# Side-chain replacements in a nanobody against a LuxR-type helix-turn-helix protein

## The starting design and its site

The starting design was a 114-residue nanobody (VHH) modelled against an HTH LuxR-type domain-containing protein from Actinomycetes. All structures and binding outcomes described here came from computer prediction, not from experiment.

Target sequence: MQLAAAGHTVLPPGTAKGLLAGVARSALPDGLTARDVEVLTCLGEGLSNAQIGARLHLTEQTVKGYVSRVLTKLGCTNRTQAGLLAQRYGLGSD

Starting nanobody: DVQLQESGGGLVQAGGSLRLSCAASGSILDFYLIGWWRQAPGKEREFVARIYNGVDIRLADSVKGRFTISIDSAENTLALQMNRLKPEDTAVYYCFAYRSKGYWGQGTQVTVSS

Backbone model:
């Protein structure tokens, strides 16, 4: 049984990380701040930017910036992808 | 740089209980996210339970009411109390913690016989 999450992908050493972007995008990347994780959790709950702002005491415009940053860090193209990834890590489920 | 070590796995009959522990080399309270995942043979690793920011607890629907997750700050461990175990709970259980990167433990086997 391979340990997929022992700090790296289960793929052999020397694999080009960019060539496996789909697999890498399915894991939480390094460098998420506490705020990034809070926003990601809200995305996993399906909250709108206004709802996230109310939850975190931020303006909707500030939330829009955080969401964009989180999507970029995750390698996600839209918030639905980010929300699904969050749910794999127990973030934002009902 | 952070090491996680699970313990407490074993063989138990259906209806029984086990308590898993995860020891961390650094302060366990410093992680944004810490919890338990499991992997049965031939299946993908699935979420079991986690604590976010030290206080926000979430459990998978399949274990709600049977499992309890907690932090023992005095022992610097994460615990998973598993009650009313079913054969479907048979899996390797992994501790996971995230602060600036993710760390996984080596896993502990739980086997529930019918």
């Amino acid at each position: 049984m391979q340990l997929a999450a022992a700090g790296h992908t289960v793929l052999p050493p020397g694999t080009a990380k960019g060539l496996l972007a789909g697999v890498a995008r399915s894991a939480l990347p390094d460098g998420l701040t506490a705020r990034d994780v809070e926003v990601l959790t809200c995305l996993g709950e399906g909250l709108s930017n206004a709802q996230i702002g109310a939850r975190l005491h931020l303006t909707e415009q500030t939330v829009k910036g955080y969401v964009s940053r989180v999507l970029t860090k995750l390698g996600c193209t839209n918030r639905t992808q980010a929300g699904l990834l969050a749910q794999r890590y127990g973030l934002g489920s009902d | 740089d952070v090491q996680l070590q699970e313990s407490g796995g074993g063989l138990v009959q259906a209806g029984g209980s086990l308590r898993l522990s995860c020891a961390a080399s650094g302060s366990i309270l410093d992680f944004y996210l810490i919890g338990w995942w499991r992997q049965a043979p031939g299946k993908e690793r699935e979420f079991v339970a986690r604590i976010y920011n030290g206080v926000d607890i979430r459990l998978a629907d399949s274990v709600k009411g049977r499992f309890t997750i907690s932090i023992d700050s005095a022992e610097n461990t994460l615990a998973l109390q598993m009650n009313r175990l079913k054969p479907e709970d048979t899996a390797v259980y992994y501790c996971f913690a995230y602060r600036s990167k993710g760390y996984w433990g080596q896993g502990t086997q739980v086997t529930v016989s019918s």

Residues are numbered sequentially along each chain, not by an antibody scheme. The nanobody covered two stretches of the target. One was the loop from L28 to T33, with A34 and V37 on the following helix. The other was the C-terminal tail, where a helix ended at R88 and Y89 and a loop continued from G90.

CDR3 lay along the first stretch, with Y98 hydrogen bonding to the target's backbone and F96 reaching between the target's L28 and Y89. Y32 of CDR1 and Y52 of CDR2 sat at the adjoining helix. The tail was met by L33 of CDR1, framework residues W37 and F47, and R50 and R58 of CDR2.

Each round made replacements in the incumbent, the best design up to that point, and was judged against it.

## Contacts around the target's V37 and L91

Round 1 tried L33Y in CDR1, and the modelled interaction stayed about the same. The leucine had touched only the target's L91. Tyrosine kept that contact, leaned on the target's Y89 and hydrogen bonded to its backbone. Elsewhere, the binder's F47 reached Y89 and its K64 formed a salt bridge with the target's D94, while W37 lost a hydrogen bond to the target's R88 backbone. Added contacts brought no clear net gain, and the replacement was not kept.

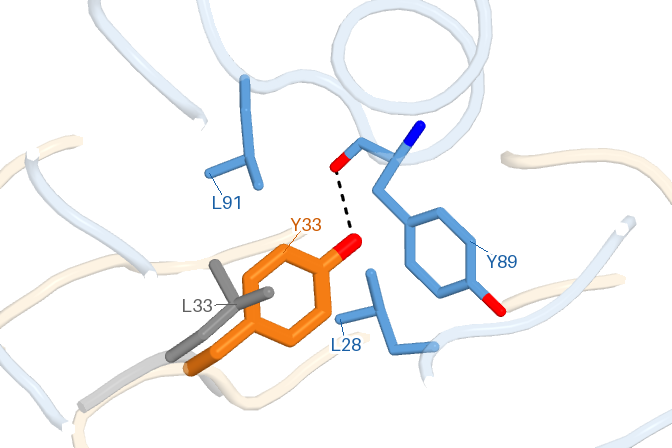
L33Y near the target's L28, Y89 and L91, with the old side chain in gray, the new one in orange and target residues in blue. Dashes in these pictures mark polar contacts in a single prediction; the text counts only contacts that most of the models share.

In round 2, Y52E in CDR2 made the modelled interaction much weaker. The tyrosine had rested against the target's V37, whereas the glutamate variant could not be placed reliably. A negative charge probably suited this spot poorly, beside a hydrophobic valine and near the target's acidic E38.

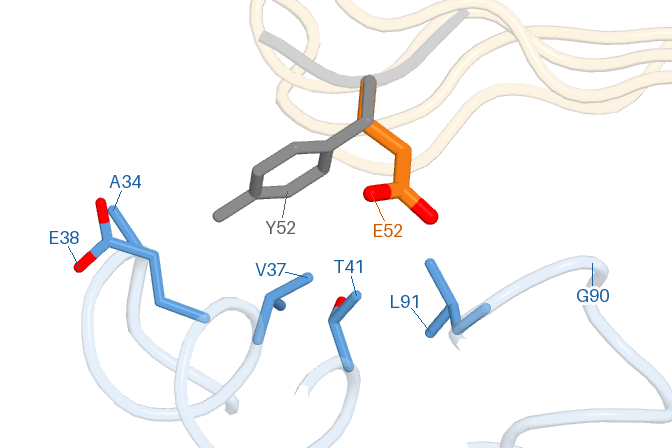
Y52E laid onto the earlier design's pose, near the target's V37, E38, T41 and L91.

Round 3 combined Y32V + F96L, and the modelled interaction weakened. Y32 had covered the target's T33 and A34, and F96 had spanned its L28 and Y89. With both rings exchanged for smaller aliphatic groups, no dependable binding position emerged. This round alone could not apportion the loss.

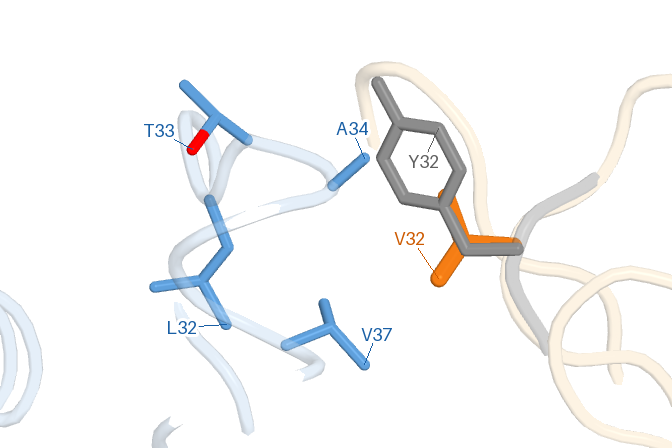
Y32V laid onto the earlier design's pose, beside the target's L32, T33, A34 and V37.

## CDR3 and the target's L28–T33 loop

K101G, in round 4, gave a weaker modelled interaction. The lysine had lain against the target's D30, and without it the placement of the nanobody became uncertain. Glycine removed both that contact and a positive charge near an acidic residue, and it may also have loosened CDR3.

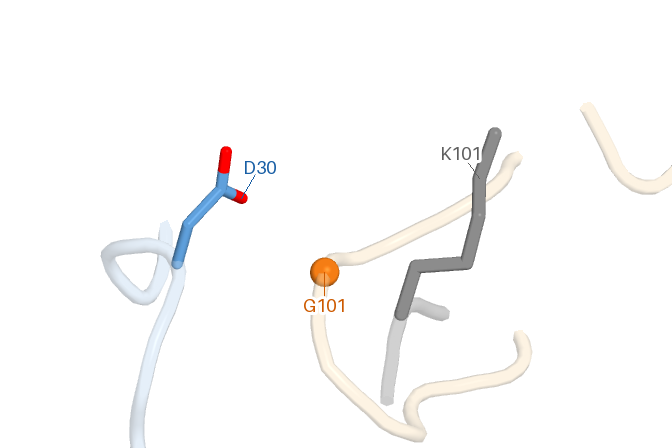
K101G beside the target's D30.

Round 5 paired R50L + G102H and left the modelled interaction essentially unchanged. L50 still touched the target's G90 but could not make the arginine's hydrogen bond to its backbone. G102 had only grazed the target's D30, while histidine brought hydrogen bonds to D30 and to the L28 backbone. The binder's R58 also gained a salt bridge with the target's E45, and W37 again lost its hydrogen bond. Gains and losses may have cancelled, and the pair was not carried forward.

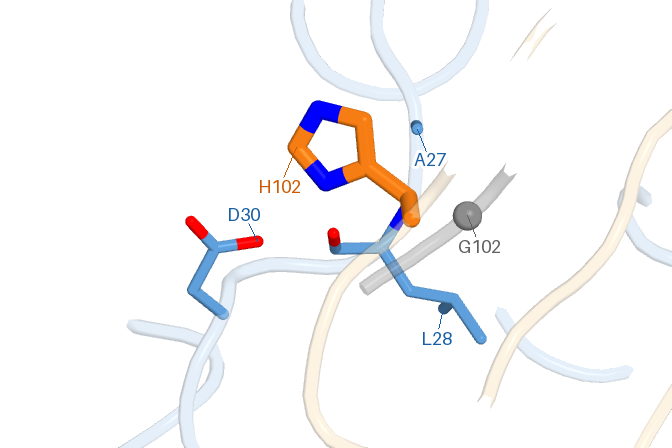
G102H near the target's A27, L28 and D30.

With Y98F + R99I in round 6, the modelled interaction became far weaker. Y98 had nestled against the target's L28 and L32 and hydrogen bonded to the backbone of P29 and L32, whereas R99 had scarcely reached L32. The variant had no trustworthy placement. Loss of the tyrosine hydroxyl was a plausible cause, although the arginine's removal could also have mattered.

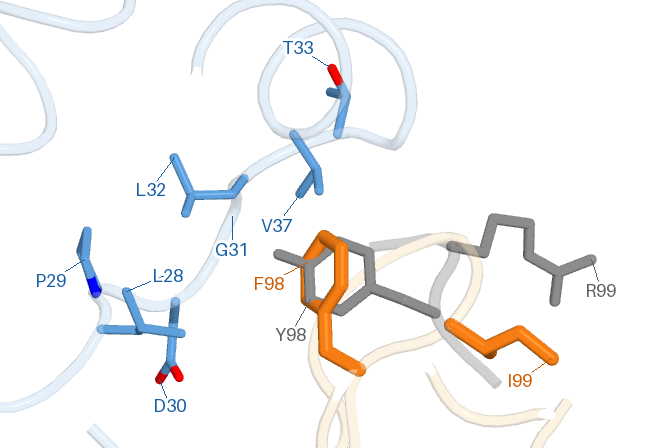
Y98F + R99I along the target's loop from L28 to T33, with V37 also drawn.

Round 7 brought L33Y + S100L, and the modelled interaction grew much stronger. Y33 made the same contacts with the target's Y89 and L91 as in round 1. L100 preserved the serine's backbone-to-backbone hydrogen bond with the target's G31 and added side-chain contact with T33. At the tail, the binder's W37 traded its hydrogen bond to R88 for close packing, F47 reached Y89, and R58 settled against G90.

Since L33Y alone had made little difference, the gain appeared to need S100L, either by itself or together with the tyrosine. Leucine may have helped by covering the nonpolar part of the target's T33 while leaving the backbone pairing intact. This design became the incumbent.

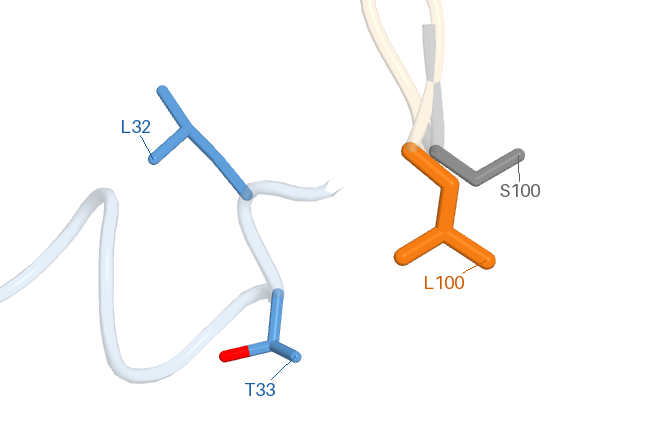
S100L beside the target's L32 and T33.

## CDR2 and the target's tail

Round 8 tested Y52L, which strengthened the modelled interaction. The tyrosine had contacted the target's V37, and leucine met its L91 instead, joining the binder's Y33 on that side chain. Together with the glutamate result, this suggested a position that preferred nonpolar packing, with a compact, branched group fitting better than a ring. The replacement was kept, so the incumbent now carried L33Y + Y52L + S100L.

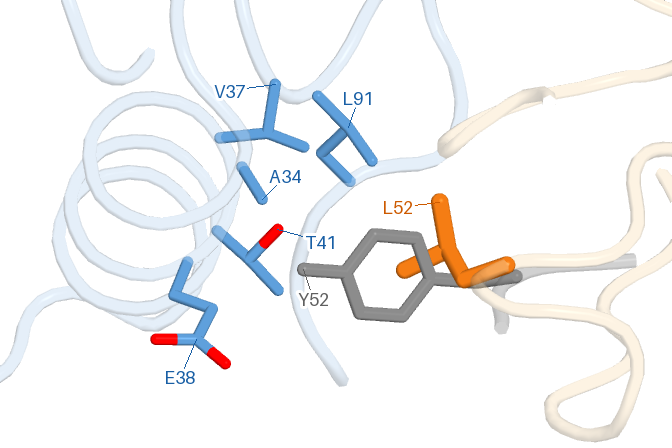
Y52L among the target's A34, V37, E38, T41 and L91.

In round 9, L52Y + R58Y left the modelled interaction much weaker. Position 52 returned from the target's L91 to V37. Y58 stayed against the target's G90 but lacked the arginine's hydrogen bond to the G92 backbone, and the nanobody sat differently on the target. Undoing round 8 presumably explained part of the drop. Its size hinted that the long, hydrogen-bond-donating arginine mattered too, though R58Y was not tested alone.

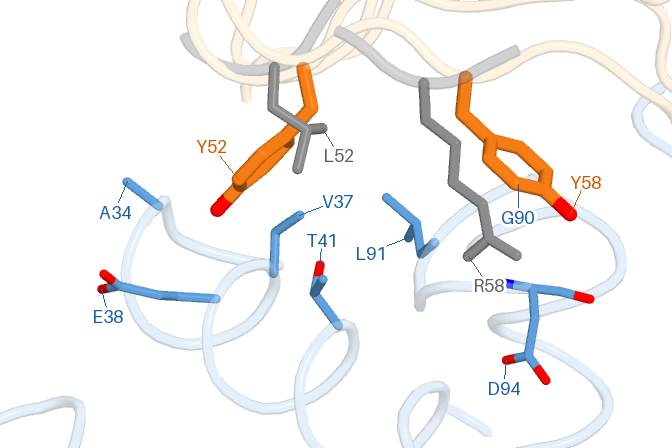
L52Y + R58Y near the target's V37, G90, L91 and D94.

## The aromatic residues of CDR1 and CDR3

F96L by itself, in round 10, weakened the modelled interaction. Both side chains touched the target's Y89, and the binder's Y32 even gained contact with the target's V37 and a hydrogen bond to its L32 backbone. The contacts therefore did not explain the loss, though a flat ring may fit against Y89 better than leucine does.

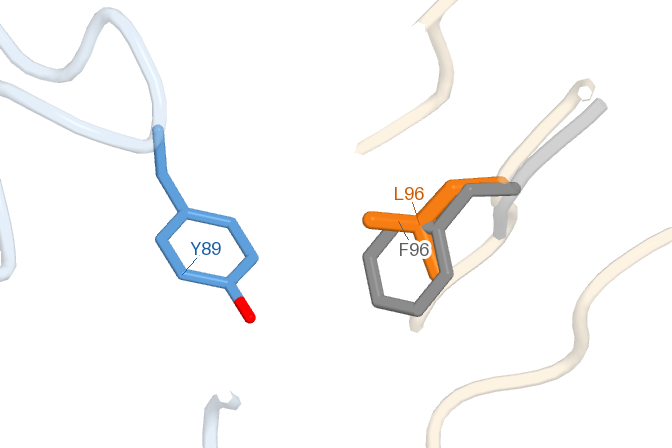
F96L next to the target's Y89.

Round 11 introduced Y32D in CDR1, and the modelled interaction became markedly weaker. Aspartate retained the contact with the target's A34 but lost the one with T33. The likely cost was a charged group, which needs water or polar partners, placed against the largely nonpolar start of this helix.

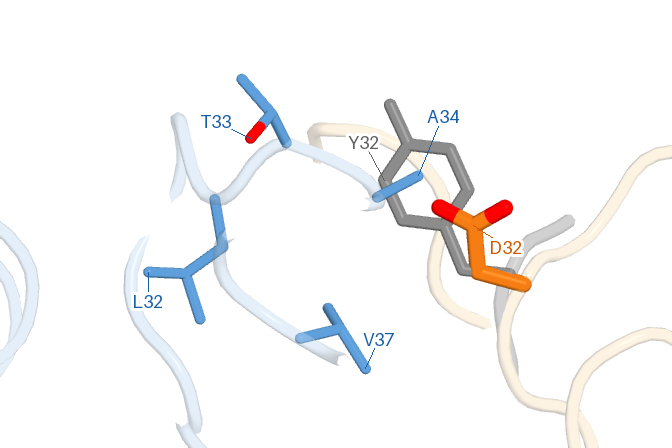
Y32D near the target's L32, T33, A34 and V37.

Y32V + Y98F followed in round 12 and gave a far weaker modelled interaction. V32 touched the target's A34 and V37 in place of T33 and A34. F98 still lay against the target's L28 and L32, and also P29, but the hydrogen bonds to that loop were gone. The nanobody moved, and its F96 left the target's Y89 for A27. The hydroxyl of Y98 may have been what fixed the ring, and with it CDR3, in position.

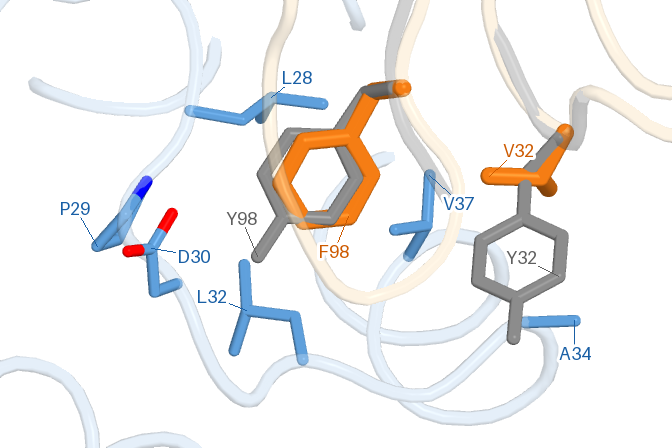
Y32V + Y98F with the old binder laid onto the new pose, near the target's L28, P29, L32, A34 and V37.

Round 13 used Y33F + Y98F, and the modelled interaction weakened sharply. Both rings remained, but they lost the hydroxyls that had let Y33 bond to the backbone of the target's Y89, and Y98 to that of P29 and L32. The variant could not be positioned with confidence. Because Y98F had also featured in other large losses, this said little about Y33F itself.

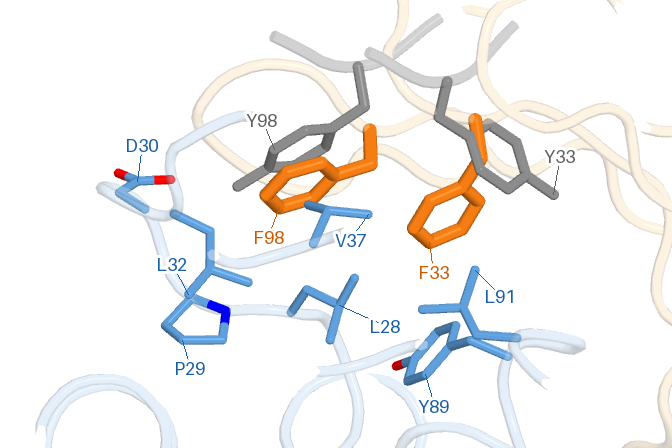
Y33F + Y98F near the target's L28, P29, L32, Y89 and L91.

In round 14, Y98V alone made the modelled interaction much weaker. Valine, short and without a hydroxyl, made none of the tyrosine's contacts with the target's L28, P29 and L32, and touched T33 and V37 instead. The whole nanobody was displaced, pulling its Y33 off the target's Y89 and its W37 off R88. Y98 thus seemed to set the position of distant parts of the interface.

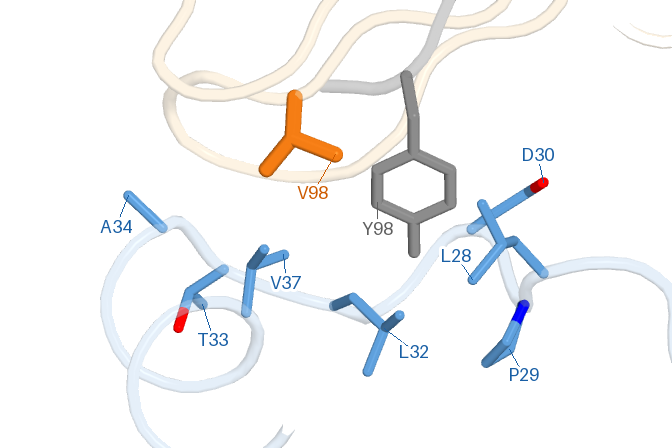
Y98V near the target's L28, P29, L32, T33 and V37.

Round 15 isolated Y32V, and the modelled interaction hardly changed. Valine kept the tyrosine's contact with the target's A34 and exchanged T33 for V37, so a small hydrophobic group apparently sufficed where aspartate had not. This pointed to Y98F as the main cause of the loss in round 12. It also implicated F96L in round 3, although that round had used an earlier incumbent. Y32 was retained.

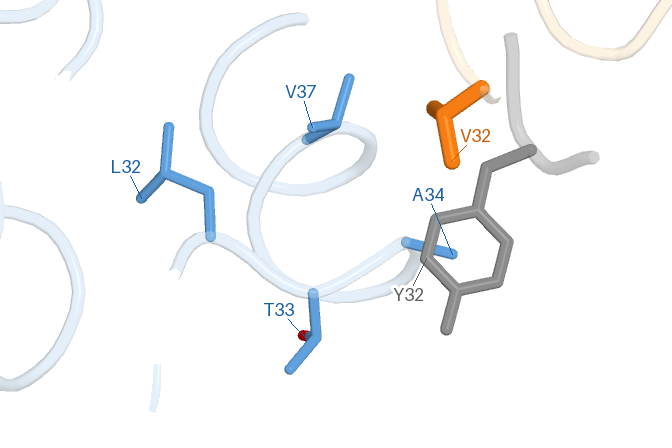
Y32V against the target's L32, T33, A34 and V37.

With Y32S + F96V in round 16, the modelled interaction was far weaker. The replaced rings had covered the target's T33, A34 and Y89, and the variant had no reliable placement. Serine offered little nonpolar surface, and valine was smaller still than the leucine tried at 96, so either could have contributed.

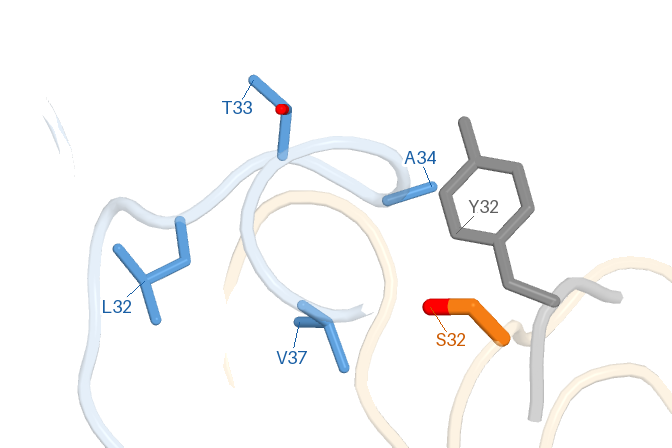
Y32S near the target's L32, T33, A34 and V37.

Y98P, in round 17, greatly weakened the modelled interaction. The predicted position was too uncertain for new contacts to be read. Proline could supply neither the tyrosine's reach to the target's L28 and L32 nor its hydrogen bonds, and it may have distorted the backbone leading into CDR3.

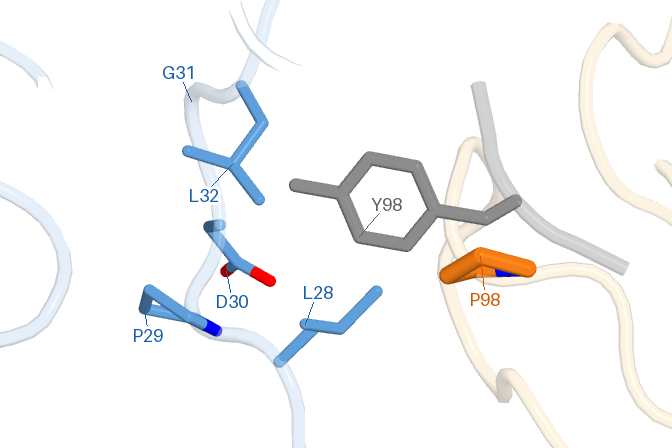
Y98P laid onto the earlier design's pose, beside the target's loop from L28 to L32.

Round 18 combined R50S + F96I, and the modelled interaction came out much weaker. S50 only brushed the target's G90, whose backbone the arginine had hydrogen bonded. I96 lost the target's Y89 and lay at the fringe of S26 and A27, which the binder's W104 now contacted. The two effects could not be separated, but the result fitted the other losses seen without a ring at 96.

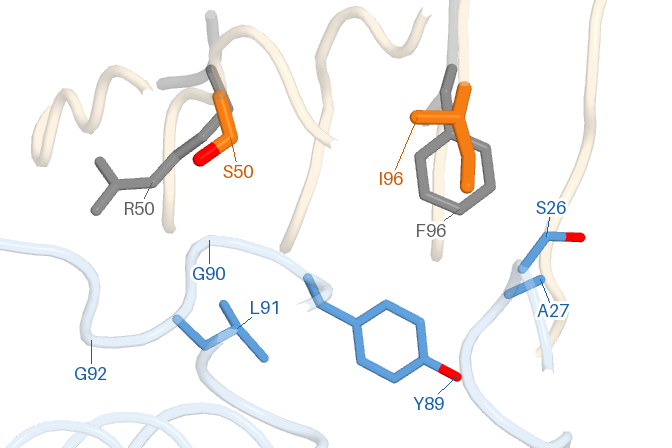
R50S + F96I near the target's S26, A27, Y89 and G90.

## What the target wants from a binder

The best design was the incumbent from round 8, carrying L33Y + Y52L + S100L. Its modelled interaction was much stronger than that of the start, and its interface was predicted with confidence.

Final nanobody: DVQLQESGGGLVQAGGSLRLSCAASGSILDFYYIGWWRQAPGKEREFVARILNGVDIRLADSVKGRFTISIDSAENTLALQMNRLKPEDTAVYYCFAYRLKGYWGQGTQVTVSS

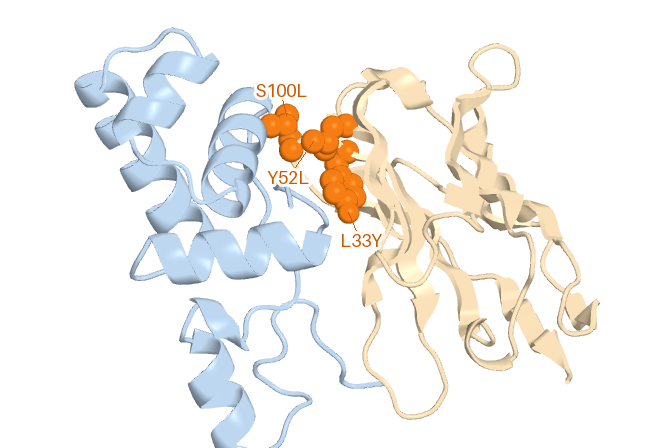
The whole final complex, with the target in pale blue, the binder in pale orange and the side chains that differ from the start as orange spheres.

Along the target's L28–T33 loop, the predictions favored tyrosine at binder position 98, combining a ring against L28 and L32 with hydrogen bonds to the backbone. Every variant lacking it fared far worse. They also favored leucine at 100 over the target's T33, tested only alongside Y33, and lysine rather than glycine at 101 beside the target's D30. At binder position 32, either tyrosine or valine served to cover the target's A34.

At the tail, the predictions favored phenylalanine at binder position 96 against the target's Y89 and leucine at 52 against its L91. The binder's Y33 contacted both, though it brought no gain alone. Framework residues W37 and F47 completed the packing, and E44 formed a salt bridge with the target's R88, but none of these was varied. The binder's R50 and R58 hydrogen bonded to the tail's backbone, with less certain importance because neither was changed singly.

The predictions argued against acidic side chains at binder positions 32 and 52, aliphatic substitutes for F96, and any loss of the Y98 hydroxyl. Overall, they favored keeping CDR3 hydrogen bonded to the target's loop and fitting nonpolar side chains over the target's T33 and L91.